Designing a minibinder for a Pseudomonas phage head protein

A tryptophan, set in a helix among leucines, is the landmark of this site on a phage head protein from an unclassified Pseudomonas. The sequence used may be just one domain. Every structure and binding outcome here comes from computation, and none has been measured.

Target: MQSPPCRRWLASHDPFWPRIDLTTLRHALDLCPSVSDVRLELATRVAVDHVAQDLAHWRKVLREQGYRYLEDLPVATDKQPGLACTYLRAVQVQTRQLLQRGFDSAAEVSHE

Starting binder, 85 residues: NRELEEEARELEELYKKAERIAKEIDFEELAKLDEDEIMKKLEKIVDEKAEGNPRFRRILRDMLYYYGEKGYLKAQLKKILNLLQ

This is the structural model for those sequences.
């Protein structure tokens, strides 16, 4: 009956970006049970890498200013849910797109 | 398998169509608004451009939301850096 613990969290290569709760993400995306945990993790990794690459310049400058984590940034208002939520929503929708495309290795041959 | 190859081509054409729509949007300018206002404006564009095609609507919405959320995040990081100087 007891199964080994499932991997729940996906960490970015750079600790500045919040970890992704794969259990919450699966529920938020309402995924068919046929989408394996491995496929979800892979698609999520690609989505995280896309966001991190696009914003790497500002991450580097913020790191130089002493900010190690996105969650540590001073957000302006008490009405904002924080930038971590914005990041997670971006990852969520990108992950859905990657899963929808099927992650075809033939579509990846452009990497040579 | 030819059926899978045709499906992939049709899907890619929908993504290309969504990308052309996204290129017409100035996400940097849009990112000056509050996040909720950004998403409301993007949802209106989705409603206008989806042409009653549910599959394309989902593709377009996800793409515009991705660029909208990412653009907002970028704008906030820039704003924070300016305030720290």
């Amino acid at each position: 009956m007891q199964s080994p613990p499932c991997r729940r969290w996906l960490a970015s290569h750079d600790p500045f970006w919040p970890r992704i709760d794969l259990t919450t993400l699966r529920h938020a995306l309402d995924l068919c049970p046929s989408v394996s945990d491995v496929r979800l993790e892979l698609a999520t990794r690609v989505a995280v890498d896309h966001v991190a690459q696009d914003l790497a310049h500002w991450r580097k400058v913020l790191r130089e200013q002493g900010y190690r984590y996105l969650e540590d940034l001073p957000v302006a208002t008490d009405k904002q849910p924080g930038l971590a939520c914005t990041y997670l929503r971006a990852v969520q929708v990108q992950t859905r797109q990657l899963l929808q495309r099927g992650f075809d290795s033939a579509a990846e041959v452009s990497h040579e | 398998n030819r059926e899978l190859e045709e499906e992939a081509r049709e899907l890619e054409e929908l993504y290309k169509k969504a990308e052309r729509i996204a290129k017409e949007i100035d996400f940097e300018e849009l990112a000056k608004l509050d996040e909720d206002e950004i998403m409301k404006k993007l949802e209106k564009i989705v409603d206008e451009k989806a042409e009653g095609n549910p599959r394309f609507r989902r593709i377009l919405r996800d793409m515009l939301y991705y660029y909208g959320e990412k653009g907002y995040l970028k704008a906030q990081l820039k704003k924070i850096l300016n305030l720290l100087q």

The binder lays helix 4 along the target, from the charged and polar residues around Arg96 to the hydrophobic patch around that tryptophan, Trp58. Binder helix 1 reaches the target's Arg101, and helix 3 its Thr86 and Arg89. Each trial makes two replacements in the running best, initially the starting binder, and they are carried forward only if the modelled interface improves.

1. What does K70P+L73F do in helix 4? Prediction: the modelled interface deteriorates sharply. Binder Lys70 originally forms a salt bridge with the target's Asp54, and binder Leu73 sits against target Leu55, Leu83 and Tyr87. The variant cannot be placed reliably, so its contacts are unknown. Proline may disrupt the helix, and phenylalanine may be too bulky.

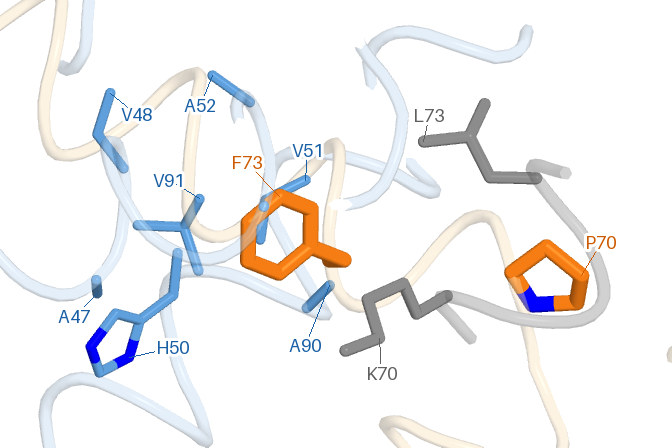
L73F and K70P overlaid on the earlier pose near target His50, Val51 and Ala90, with old side chains gray, new ones orange and target residues blue. Throughout, dashed lines are the polar contacts of just the one model drawn; the discussion ignores those that don't recur across predictions.

2. How does L73V+L84I fare in the same helix? Prediction: the modelled interface deteriorates. Binder Val73 keeps target Leu55 and picks up Thr86, but gives up Leu83 and Tyr87. Binder Ile84 retains target Tyr67 and adds Gln65. Valine may be too short for leucine's niche, and the binder's Asp62 also loses its salt bridge to target Arg96.

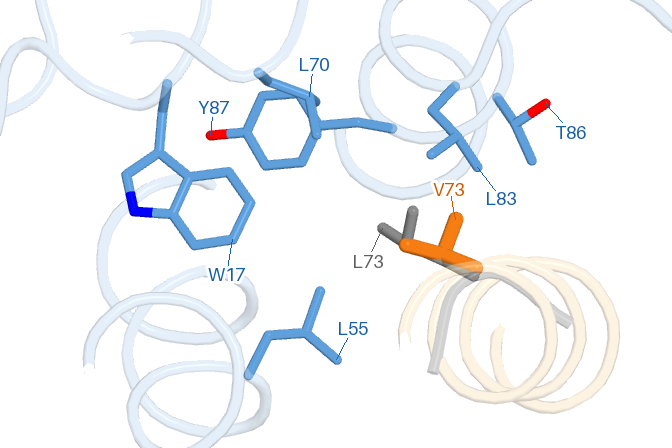
L73V among target Leu55, Leu83, Thr86 and Tyr87.

3. What follows from R58M+D62N, earlier in helix 4? Prediction: a large deterioration of the modelled interface. Methionine removes binder Arg58's positive charge from beside target Arg96, but finds no lasting partner. Binder Asn62 only grazes the target, whereas aspartate pairs with Arg96 and rests on Gln97. Losing that attraction probably outweighs any relief from repulsion.

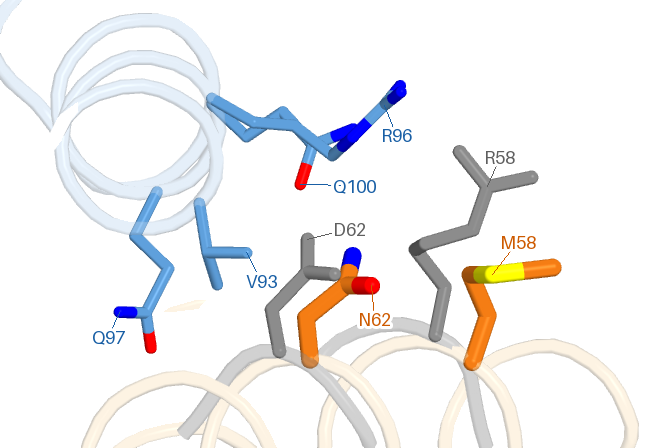
D62N and R58M near target Arg96, Gln97 and Gln100.

4. What about L73A+L81H, both in helix 4? Prediction: the modelled interface deteriorates severely. Of leucine's partners, binder Ala73 keeps only target Leu55. Binder His81 still meets target Trp58 and Val61 but loses Leu62. A smaller side chain and a more polar one probably both cover this greasy surface less well.

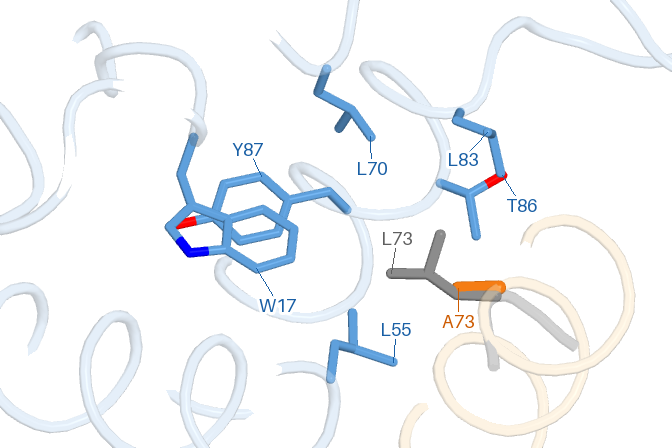
L73A facing target Leu55, Leu83 and Tyr87.

5. Over in helix 1, what does L11H+Y15S bring? Prediction: here the modelled interface deteriorates greatly. Binder position 11 merely brushes the target with either side chain. Binder Tyr15 lies against target Gln97 and Arg101 and hydrogen-bonds to Gln100, while serine holds none of these. The missing ring is the likelier cause.

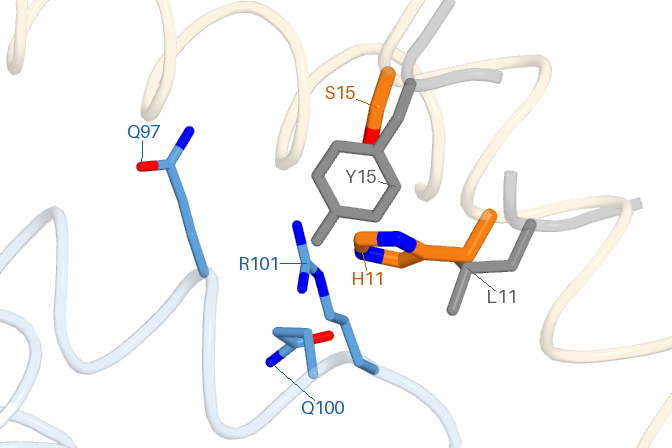
Y15S and L11H beside target Gln97, Gln100 and Arg101.

6. How does helix 4 respond to Y66F+K78M? Prediction: the modelled interface is essentially unchanged, and the pair is not kept. Binder Phe66 retains target Ala90 and Gln94, trading Val93 for Val51. Binder Met78 leans on target Trp58 as lysine does. Neither the hydroxyl nor the charge seems essential when a ring and a long chain remain.

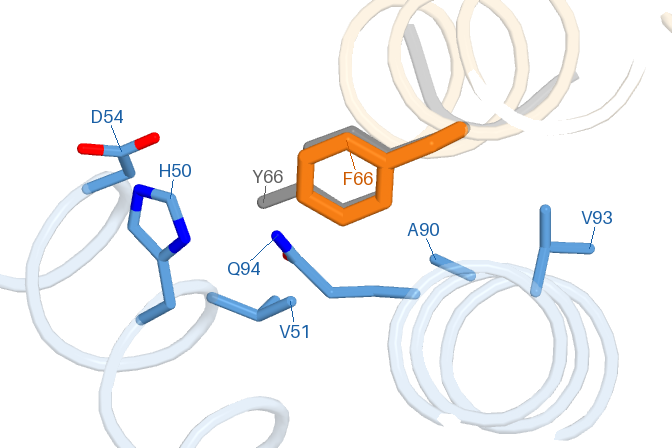
Y66F near target Val51, Ala90, Val93 and Gln94.

7. What happens with the neighboring replacements L77I+K78A? Prediction: the modelled interface deteriorates. Binder Ile77 keeps leucine's partners, target Trp58 and Leu62, but binder Ala78 no longer reaches Trp58. That lost cover may matter, as may isoleucine's branching close to the helix backbone.

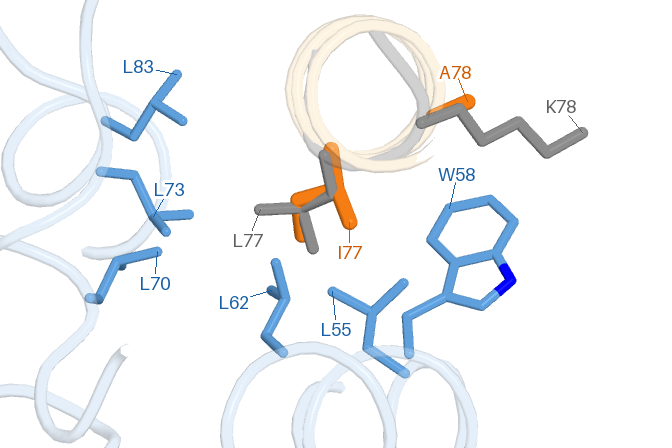
L77I and K78A by target Trp58 and Leu62.

8. Where does R55Y+D62H, in helix 4, lead? Prediction: to a steep deterioration of the modelled interface. Binder position 55 has no steady hold on the target before or after. Binder His62 touches target Arg96 but loses aspartate's salt bridge and its contact with Gln97. As with asparagine, the absent negative charge is a plausible explanation.

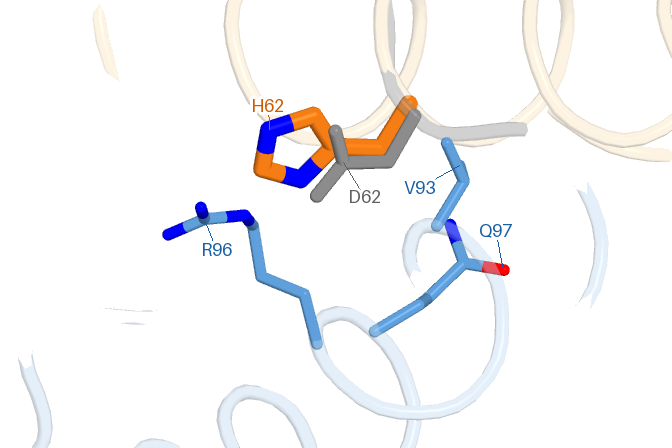
D62H next to target Val93, Arg96 and Gln97.

9. What comes of L11K+L77V, spanning helices 1 and 4? Prediction: the modelled interface deteriorates markedly. Binder Lys11 gains a hydrogen bond to the backbone of target Gln100, and binder Val77 still touches target Trp58 and Leu62. These contacts do not explain the result, though valine may fill the space less well than leucine.

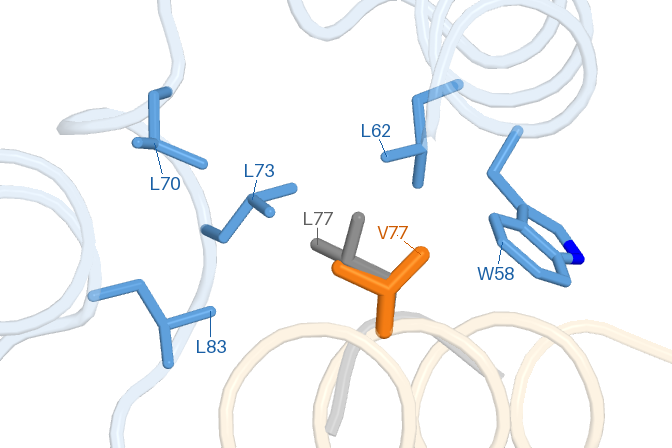
L77V near target Trp58, Leu62 and Leu83.

10. How does L11V+E12M play out in helix 1? Prediction: a deterioration of the modelled interface. Binder Val11 finds target Asp104, but binder Met12 has no regular partner, whereas glutamate forms a salt bridge with target Arg101. A nonpolar touch on an aspartate is probably poor compensation for that charge pair.

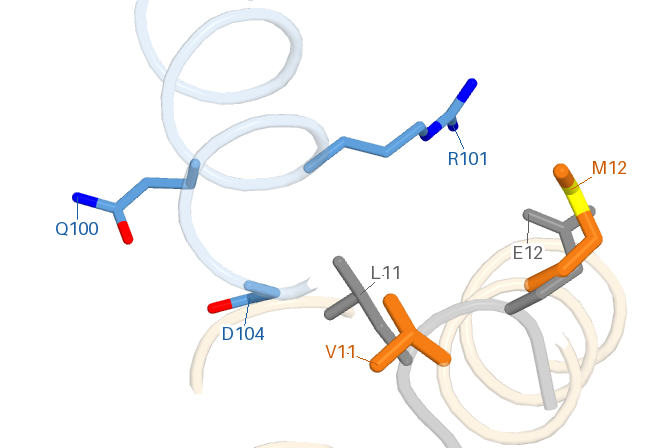
L11V and E12M near target Gln100, Arg101 and Asp104.

11. What is the effect of Y15F+K79R, in helices 1 and 4? Prediction: the modelled interface improves, and this becomes the running best. Binder Phe15 stays against target Gln97 and Arg101 without tyrosine's hydrogen bond to Gln100, suggesting that the ring matters more than the hydroxyl. Binder position 79 has no steady contact with either side chain, while binder Leu77 gains target Leu55. The contacts leave the gain largely unexplained, and neither replacement can be credited alone.

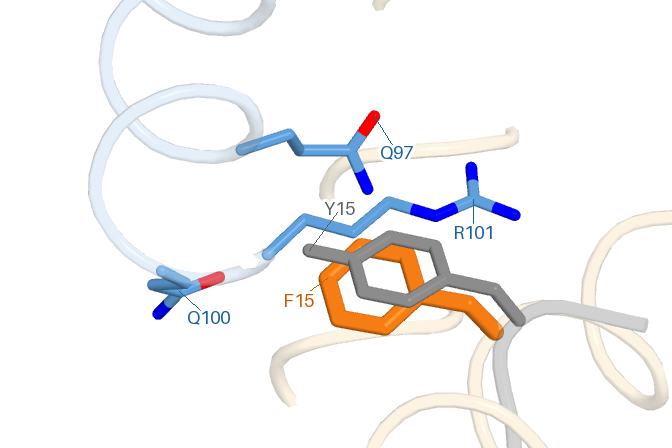
Y15F against target Gln97, Gln100 and Arg101.

12. What does E19D+Q76R do in helices 1 and 4? Prediction: the modelled interface deteriorates substantially. Binder Glu19 has a salt bridge with target Arg101 in the running best, and the shorter aspartate loses it. Binder Arg76 stays on target Leu83 and adds a hydrogen bond to the backbone of Pro81. An acid at position 19 apparently needs reach as well as charge.

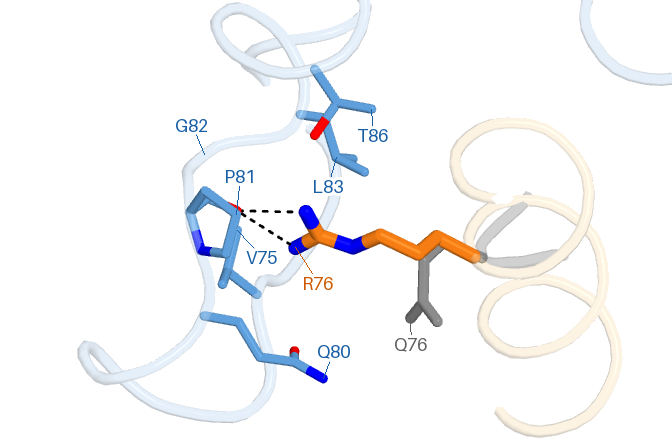
Q76R beside target Gln80, Pro81 and Leu83.

13. How about F15W+L84E, toward opposite ends of the chain? Prediction: a major deterioration of the modelled interface. Binder Trp15 keeps target Gln97 and Arg101, while binder Glu84 stays on target Tyr67, hydrogen-bonds to it and adds Gln65. However, binder Glu19 loses its salt bridge and binder Ile59 its backbone hydrogen bond to target Gln97. The larger ring may displace nearby contacts, or the new charge may be unwelcome.

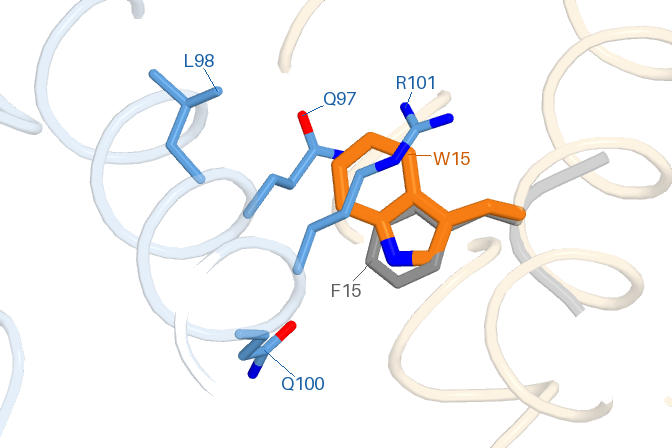
F15W near target Gln97, Leu98 and Arg101.

14. What results from R58Y+L73V in helix 4? Prediction: the modelled interface deteriorates heavily. Binder position 58 only skims the target, as arginine or tyrosine. Binder Val73 again exchanges target Leu83 and Tyr87 for Thr86. The repeat supports the inference that valine underfills this niche, though tyrosine may contribute too.

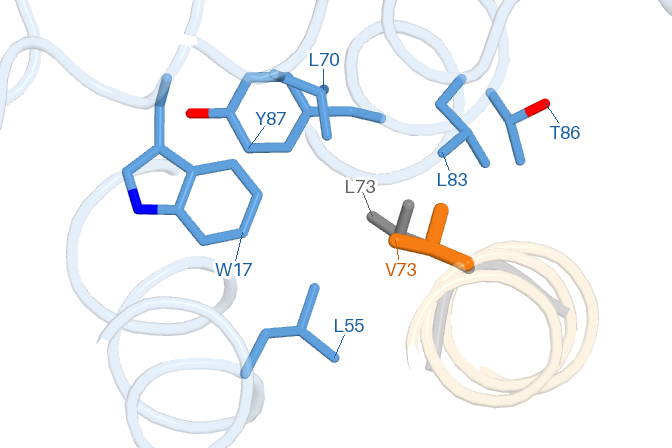
L73V surrounded by target Leu55, Leu83, Thr86 and Tyr87.

15. How does helix 1 take L11E+F15Y? Prediction: the modelled interface deteriorates. Binder Glu11, like leucine, hardly meets the target. Binder Tyr15 rests on target Gln97 and Arg101 as phenylalanine does, without recovering its hydrogen bond, and binder Glu19 loses its bridge to Arg101. This fits a preference for phenylalanine but does not isolate it.

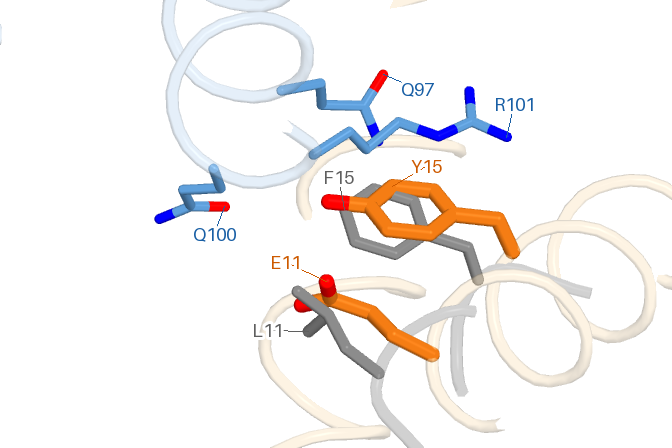
F15Y and L11E alongside target Gln97, Gln100 and Arg101.

16. What follows E12T+L77E, in helices 1 and 4? Prediction: the modelled interface deteriorates drastically. No dependable pose emerges, so only the old contacts are known. Threonine removes the charge that pairs binder Glu12 with target Arg101. Glutamate puts a charge where binder Leu77 nestles among target Leu55, Trp58 and Leu62, which is probably costly to bury.

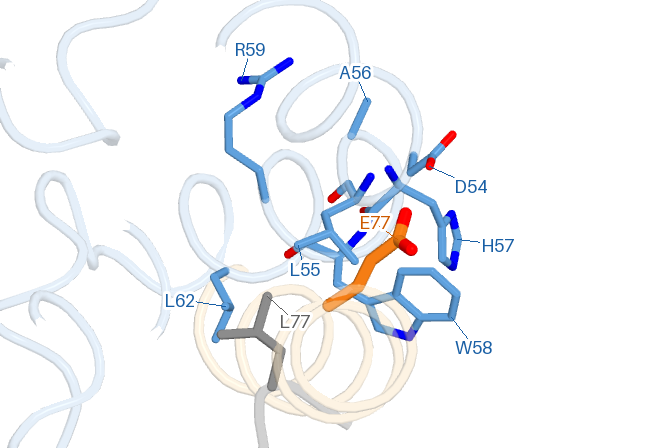
L77E overlaid on the earlier pose near target Leu55, Trp58 and Leu62.

17. What does E12K+Q76N bring to the same helices? Prediction: a deterioration of the modelled interface. Binder Asn76 preserves glutamine's contact with target Leu83. Binder Lys12 loses the salt bridge to target Arg101 and settles on nothing else. Reversing the charge is the likelier cause, consistent with the other replacements of Glu12.

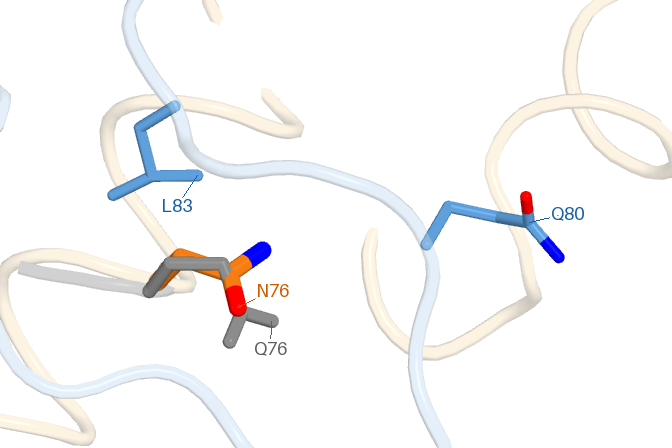
Q76N beside target Gln80 and Leu83.

18. How does E69F+L77M fare in helix 4? Prediction: the modelled interface improves, and both replacements are kept. Binder Phe69 gives up glutamate's salt bridge with target Arg89, but lies across Thr86, Arg89 and Ala90. Binder Met77 retains target Leu55, Trp58 and Leu62 and also reaches Phe16, Trp17 and Arg59. Its flexible, unbranched chain may enter the pocket further than leucine can, though the credit cannot be divided between the replacements.

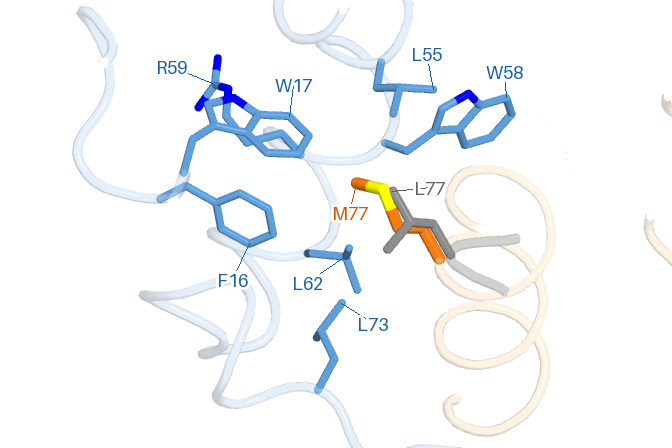
L77M among target Phe16, Trp17, Leu55, Trp58, Arg59 and Leu62.

The best design overall carries Y15F+E69F+L77M+K79R. Its modelled interface is confidently placed and improves on the start, with binder Arg79 now hydrogen-bonding to the backbone of target Pro74.

Final binder: NRELEEEARELEELFKKAERIAKEIDFEELAKLDEDEIMKKLEKIVDEKAEGNPRFRRILRDMLYYYGFKGYLKAQMKRILNLLQ

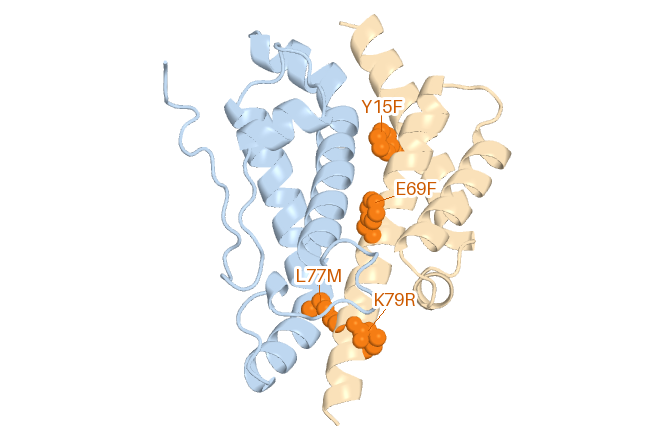
The whole final complex, with the target pale blue, the binder pale orange and side chains that differ from the start as orange spheres.

Because replacements come in pairs, lessons about single positions remain inferences. The predictions favor hydrophobic cover around the target's Leu55, Trp58, Leu62 and Leu83: leucine at binder positions 73 and 81, methionine at 77 and a long side chain at 78. They favor aromatic rings at binder position 15, against target Gln97 and Arg101, and at 66 and 69, around target Ala90. They also favor acids facing the target's arginines, with binder Glu12 and Glu19 at Arg101 and binder Asp62 at Arg96.

The predictions disfavor neutralizing, shortening or reversing those acids, shrinking binder position 15 or 73, and putting proline into helix 4. Valine, isoleucine or glutamate at binder position 77 also appears only in variants whose modelled interface deteriorates. An added hydrogen bond seems to count for less than well-fitted nonpolar side chains and these charge pairs.